Researcher: The target is a CENP-V/GFA domain-containing protein from Aspergillus, possibly just one domain of it.

Target sequence: MPLSGHCLCKAVTYTVDVDAPLIVGYDHCDDCQRQSGSTYSLVAVVPKDKLTVKGPIKKWSGTGSSGHAVHRLFCSDCGSPIAHDPDAAPEIIALKAGTFDTEIKKNLKPDTEIWTVSKLPFCQEHLEKPFKNMPE

Starting minibinder: QSARIRALEARFREDIRELIKSDSPKDIARMMRELMKTPEEREVFGRVLIRRAGPSGAVQQFAKLIRNGDFKQAALAFRLIFHLDEAMPQ

Modeller: Every structure and outcome here is a computed prediction, and no binding has been measured.

Researcher: Is there any binding benefit from the binder mutations L84->P, A87->V and P89->S?

Modeller: Yes, a predicted benefit, so this becomes the parent. In helix 6, P84 keeps leucine's contact with target I114 but loses M134, while the larger V87 settles against target I92. Loop residue S89 gives up proline's packing on target P86 and A88. Binder M88 also reaches target I114, so better hydrophobic packing may explain the shared gain.

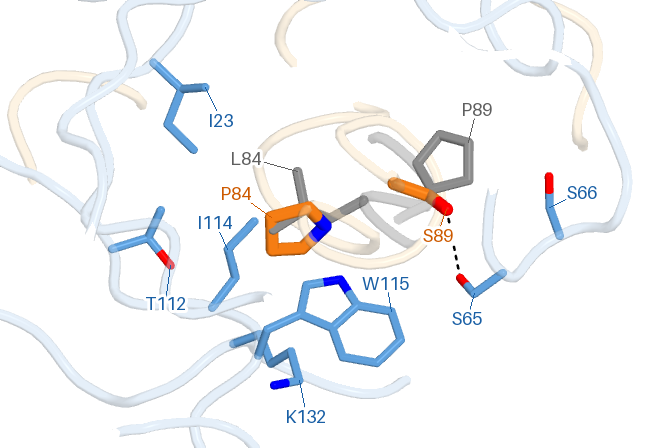
P89->S and L84->P near target S65, S66, I114 and W115, with old side chains gray, new ones orange and target residues blue. The close-ups each come from a single predicted structure, whose polar contacts are dashed; a bond that most other predictions lack is treated as absent in the text.

Researcher: With I20->L, L76->Y and F82->N, would the binder hold the target more firmly?

Modeller: No, far less firmly by prediction, with no reliable placement on the target. In the parent, helix 5's L76 rests against target L22, E91 and I92, where tyrosine may fit poorly. Binder I20 and F82 have no stable target contacts, though replacing them could disturb the fold.

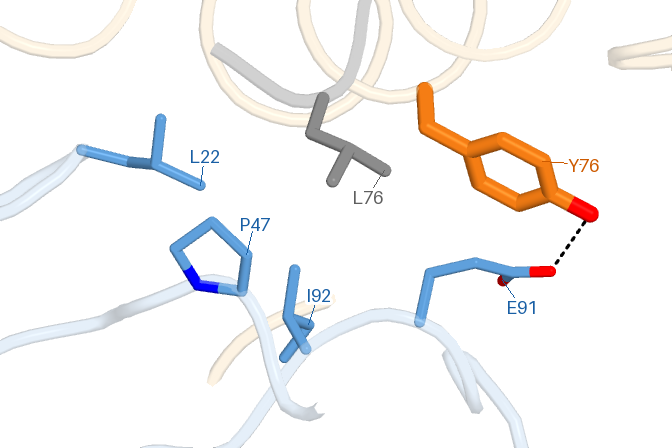
L76->Y with target L22, P47, E91 and I92.

Researcher: Can I order L76->I with Q90->M without losing binding?

Modeller: No, binding is expected to drop sharply. I76, branched nearer the backbone, loses target I92. At the binder's tail, M90 adds packing on target C32, R72 and H84 but forfeits glutamine's hydrogen bond to D27. Either loss could outweigh the added packing.

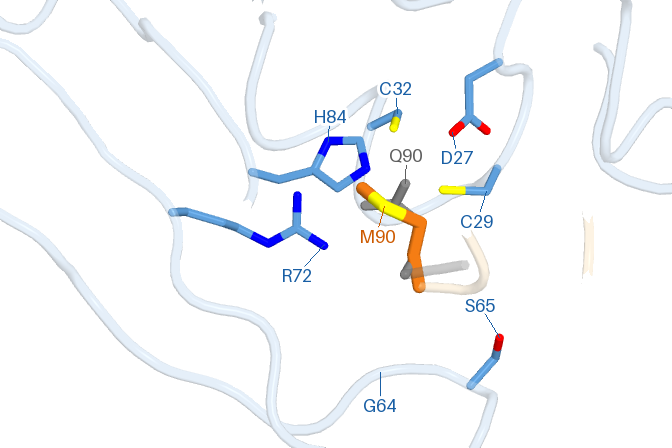
Q90->M with target D27, C29, C32, R72 and H84.

Researcher: Can L80->V with Q90->L be regarded as beneficial?

Modeller: No, the pair is predicted to be highly detrimental, and the binder's position becomes uncertain. The parent's L80, in helix 5, covers a hydrophobic patch of target L22, I23 and V45. Valine is shorter and less suited to helices, while L90 cannot make glutamine's side-chain hydrogen bond.

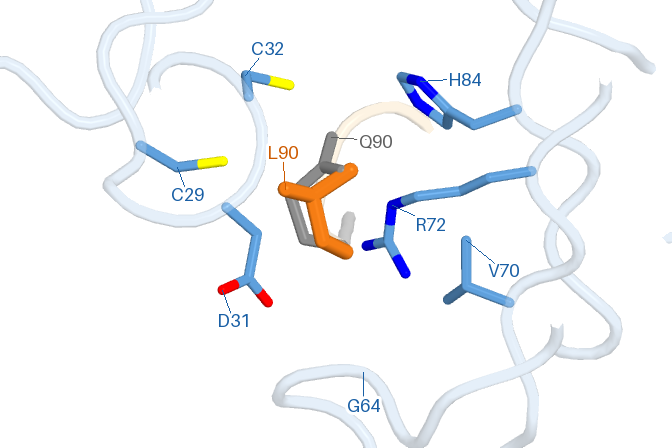
Q90->L with target C29, D31, C32, R72 and H84.

Researcher: Does a variant with L65->Q, L80->F and Q90->L retain less affinity than the parent?

Modeller: Yes, much less predicted affinity, and no convincing complex emerges. Binder L65, in helix 4, only grazes target L22, and F80 may crowd the hydrophobic patch. Q90->L recurs, which casts suspicion on it without isolating it.

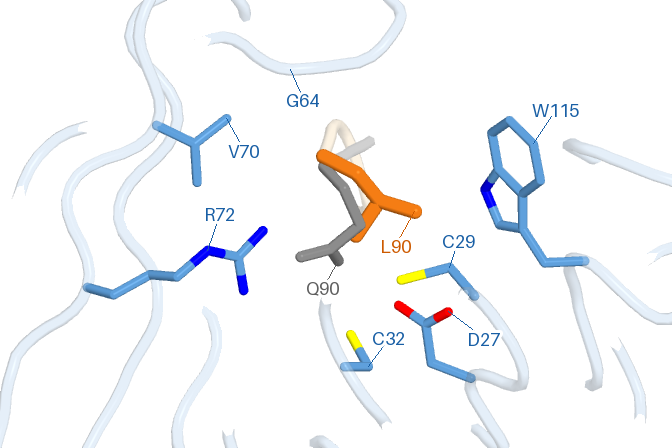
Q90->L with target D27, C29, R72 and W115.

Researcher: What's the verdict on A58->S and Q73->Y?

Modeller: Favorable, with stronger predicted binding, and both carry forward. In helix 4, S58 keeps alanine's backbone hydrogen bond to target D111 and adds another through its hydroxyl. In helix 5, Q73 rests only on target P47, whereas Y73 spreads across P47, D49 and K50 and hydrogen-bonds to D49. Pairing hydroxyls with aspartates plausibly helps at both sites.

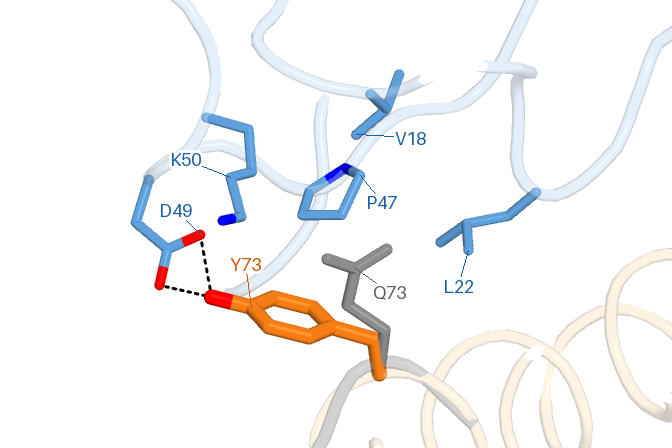
Q73->Y with target P47, D49 and K50.

Researcher: Any benefit from Y73->K and F82->I?

Modeller: None, they are a major predicted liability. K73 forms a salt bridge with target D49, but binder K72 loses its own, so the bridge merely moves while the aromatic ring disappears. New contact between I82 and target F131 evidently doesn't compensate.

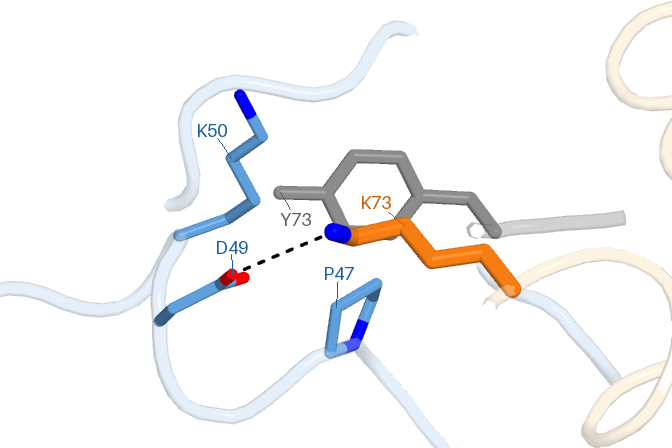
Y73->K with target P47, D49 and K50.

Researcher: Would Q61->L and L80->V give a firmer hold?

Modeller: No, the predicted hold is far weaker, with no trustworthy binding arrangement. The parent's Q61, in helix 4, brushes target D19, A20 and P21, and leucine removes its hydrogen-bonding potential. V80 now features in another large loss, though again in company.

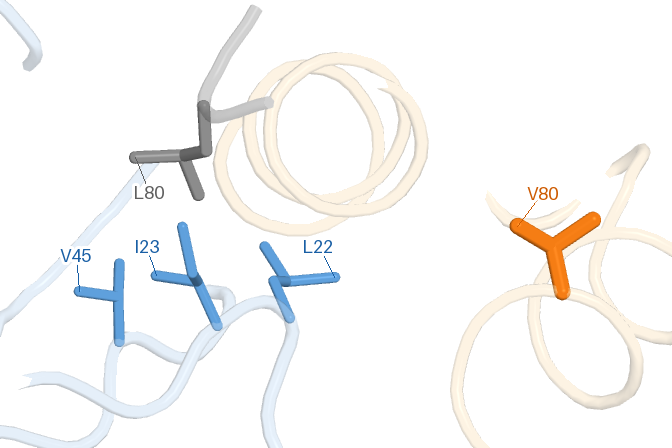
L80->V laid onto the parent's pose, with target L22, I23 and V45.

Researcher: Is G57->A with L76->F safe to order?

Modeller: No, predicted binding falls steeply. A57, in helix 4, keeps the backbone hydrogen bond to target D111 and adds contact with K109. F76 touches target E91 and I92, as leucine does. However, binder Y73 loses its packing on target D49 and K50, perhaps displaced by the nearby ring.

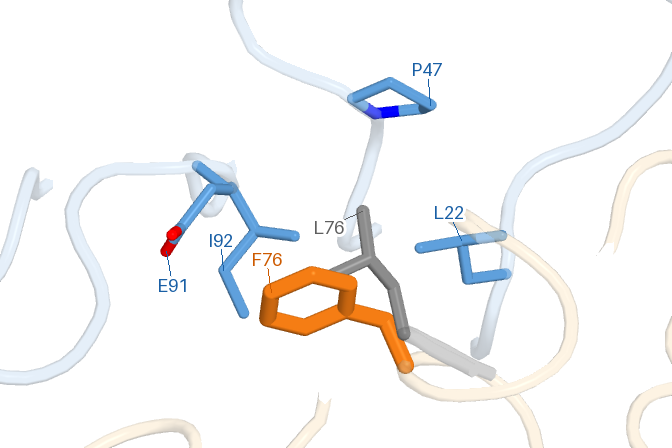
L76->F with target L22, P47, E91 and I92.

Researcher: Do I81->F and S89->P help engage the target?

Modeller: No, the prediction is that they hinder it. F81 gives helix 5 a new contact with target F131. Restoring P89 exchanges the hydrogen bond that the parent's serine makes to target S65 for packing on S66 and P86. Losing that polar link may be the cost.

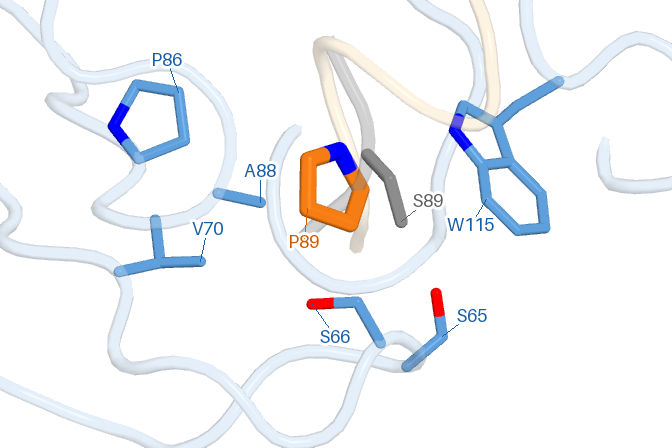
S89->P with target S65, S66, P86 and W115.

Researcher: Do L76->K and H83->T leave less affinity than the parent has?

Modeller: Yes, far less is predicted, and the binder finds no settled position. Lysine might seem suited to target E91, but L76 also packs on target I92, where a charge would probably be unwelcome. Binder loop residue H83 has no lasting target contact, so its role is unclear.

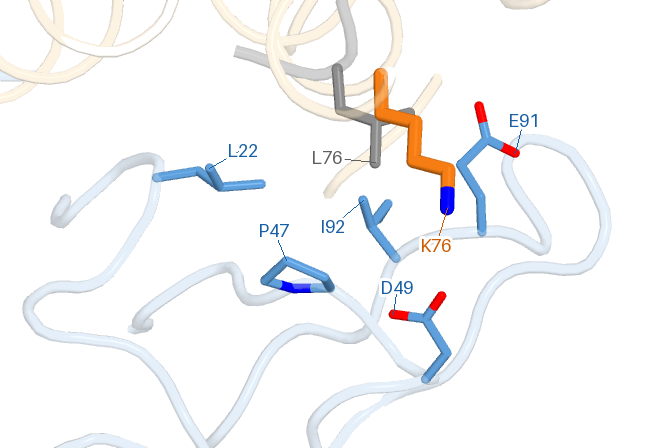
L76->K with target L22, D49, E91 and I92.

Researcher: What's the verdict on A53->G, L65->T and Y73->F?

Modeller: Strongly unfavorable for predicted binding, with the docking left in doubt. F73 lacks the hydroxyl that bonds to target D49. Binder A53 and L65 make little or no target contact, but glycine and threonine could destabilize helices 3 and 4.

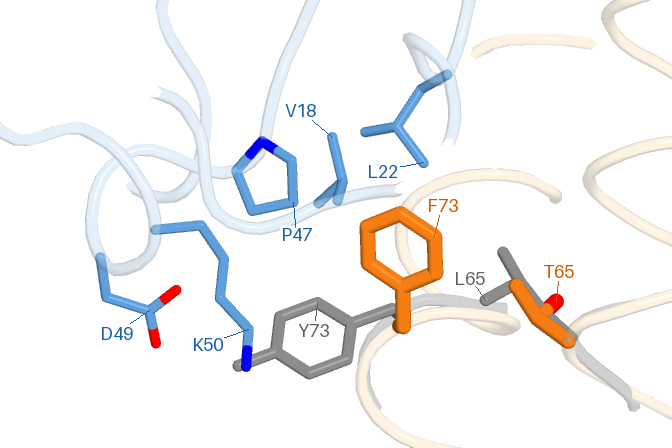
Y73->F and L65->T with target L22, P47, D49 and K50.

Researcher: Any benefit from Y73->F paired with A53->I?

Modeller: None, the predicted penalty is large. F73 still lies against target P47 and K50 but loses both packing and hydrogen bonding with D49. I53, like alanine, stays clear of the target. That points to tyrosine's hydroxyl, though I53 could affect the fold.

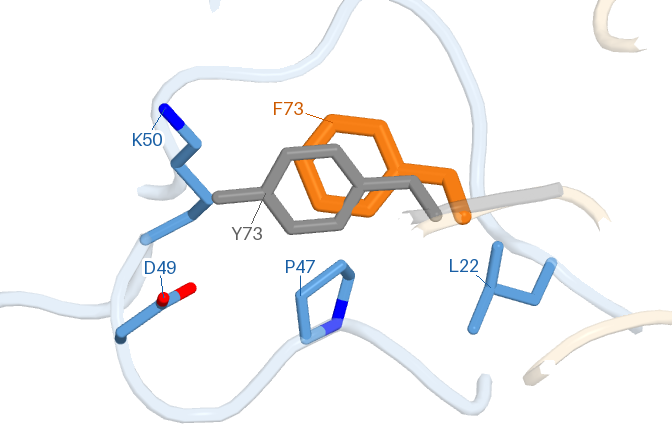
Y73->F with target P47, D49 and K50.

Researcher: Would the binder grip more firmly with L80->E and I81->V?

Modeller: No, much less firmly in the model. E80 keeps target V45 but loses L22 and I23, and V81 remains off the interface. The binder shifts, and its R79 gains a salt bridge with target E91. A carboxylate on the hydrophobic patch probably costs more than that returns.

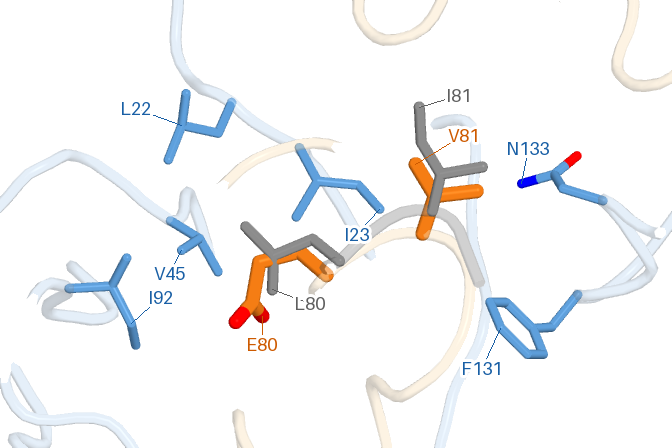
L80->E and I81->V with target L22, I23, V45 and F131.

Researcher: Can I order R52->M with L80->A and keep binding?

Modeller: Yes, predicted binding holds about steady, though the parent stays unchanged. M52, in helix 3, picks up target P135, while A80 retains only target I23. The binder shifts and its M88 gains target I23 and G25, possibly making up for the missing leucine.

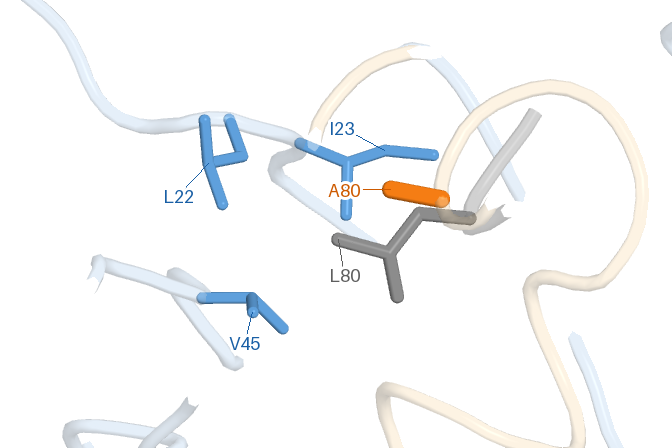
L80->A with target L22, I23 and V45.

Researcher: Are G57->Y and K72->R beneficial?

Modeller: No, they are predicted to be detrimental. Y57 keeps the backbone bond to target D111, touches K109 and hydrogen-bonds to the backbone of P21. R72, in the binder's helix 5, preserves the salt bridge with target D49. These contacts don't explain the decline.

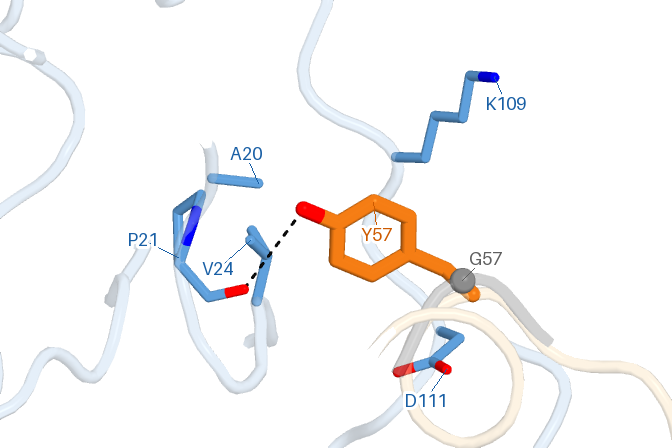
G57->Y with target P21, K109 and D111.

Researcher: Does S56->T with L80->A retain less affinity than the parent?

Modeller: No, it is predicted to hold more, and it becomes the parent. In the loop before helix 4, T56 adds a hydrogen bond to target D111, which serine only rests against. A80 again keeps just target I23, while binder V87 gains target V45 and M88 gains I23 and G25. Alanine seems to let helix 6 take over the patch. Since L80->A is neutral alongside R52->M, threonine may supply the gain, but neither is isolated.

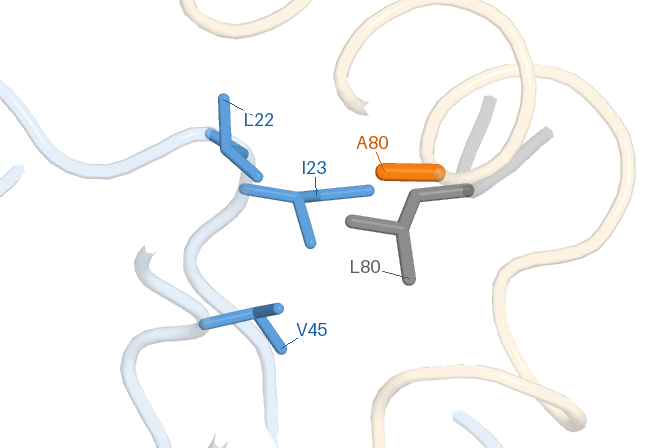
L80->A with target L22, I23 and V45.

Researcher: What's the verdict on T56->F, K64->H and Y73->S?

Modeller: Unfavorable, with much weaker predicted binding. F56 reaches target E128 and K129 but loses the hydrogen bond to D111. In helix 4, H64 trades lysine's salt bridge with target D19 for a hydrogen bond. S73 seems too short, skimming target P47 and K50 and missing D49. Each mutation weakens a link to an aspartate.

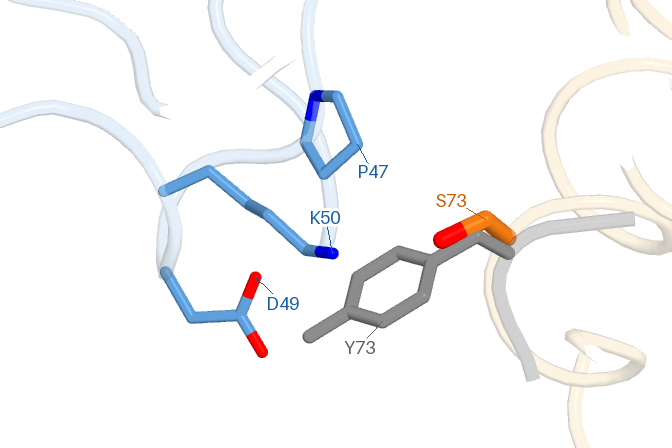
Y73->S with target P47, D49 and K50.

Researcher: Any benefit from G57->P and N68->R?

Modeller: No predicted benefit and no harm, so the parent stays. P57 packs on target K109 and D111 but has no backbone NH to donate glycine's hydrogen bond. R68, in helix 4, gains a salt bridge with target D19 where asparagine has no stable contact. The effects may cancel.

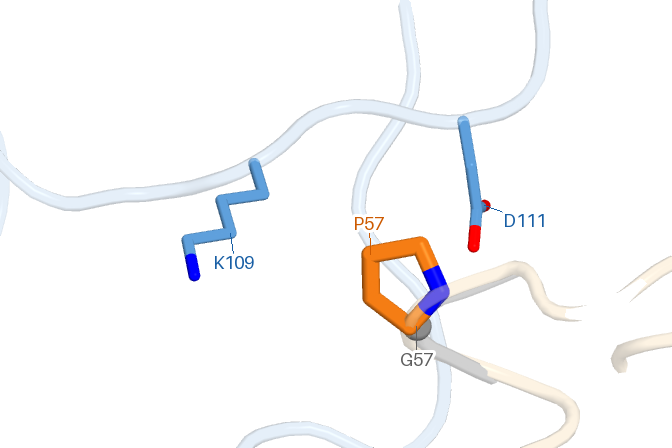
G57->P with target K109 and D111.

Researcher: Which design is best overall?

Modeller: The one carrying S56->T, A58->S, Q73->Y, L80->A, L84->P, A87->V and P89->S. Its predicted binding is far better than the starting design's, and its interface is modelled with confidence.

Final sequence: QSARIRALEARFREDIRELIKSDSPKDIARMMRELMKTPEEREVFGRVLIRRAGPTGSVQQFAKLIRNGDFKYAALAFRAIFHPDEVMSQ

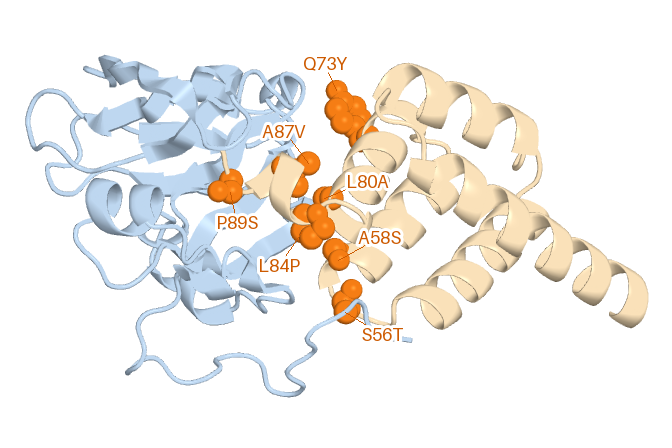
The final complex, with the target pale blue, the binder pale orange and side chains that differ from the start as orange spheres.

Researcher: What does this target want from a binder?

Modeller: The predictions favor a hydrophobic center surrounded by polar links, although every step combines mutations, so individual preferences are inferred. In the center, binder M88 spans target I23, G25, V43, V45, T112 and I114, supported by compact nonpolar P84 and V87. A small A80 appears to leave them room, and L76 covers target E91 and I92.

Around that, the target's aspartates favor hydrogen-bond donors and positive charges. Binder T56, S58 and the G57 backbone serve target D111. Binder Q61 and K64 meet target D19, while K72 and the hydroxyl-bearing ring of Y73 engage target D49. At the tail, binder S89 hydrogen-bonds to target D27 and W115, and Q90 pairs backbones with target S65.

The predictions argue against replacing binder L76 or Y73, even conservatively, against valine, phenylalanine or glutamate at binder position 80, and against nonpolar replacements for S89 or Q90. Extra peripheral contacts, such as those with target F131, don't appear to repay the loss of a well-placed polar link.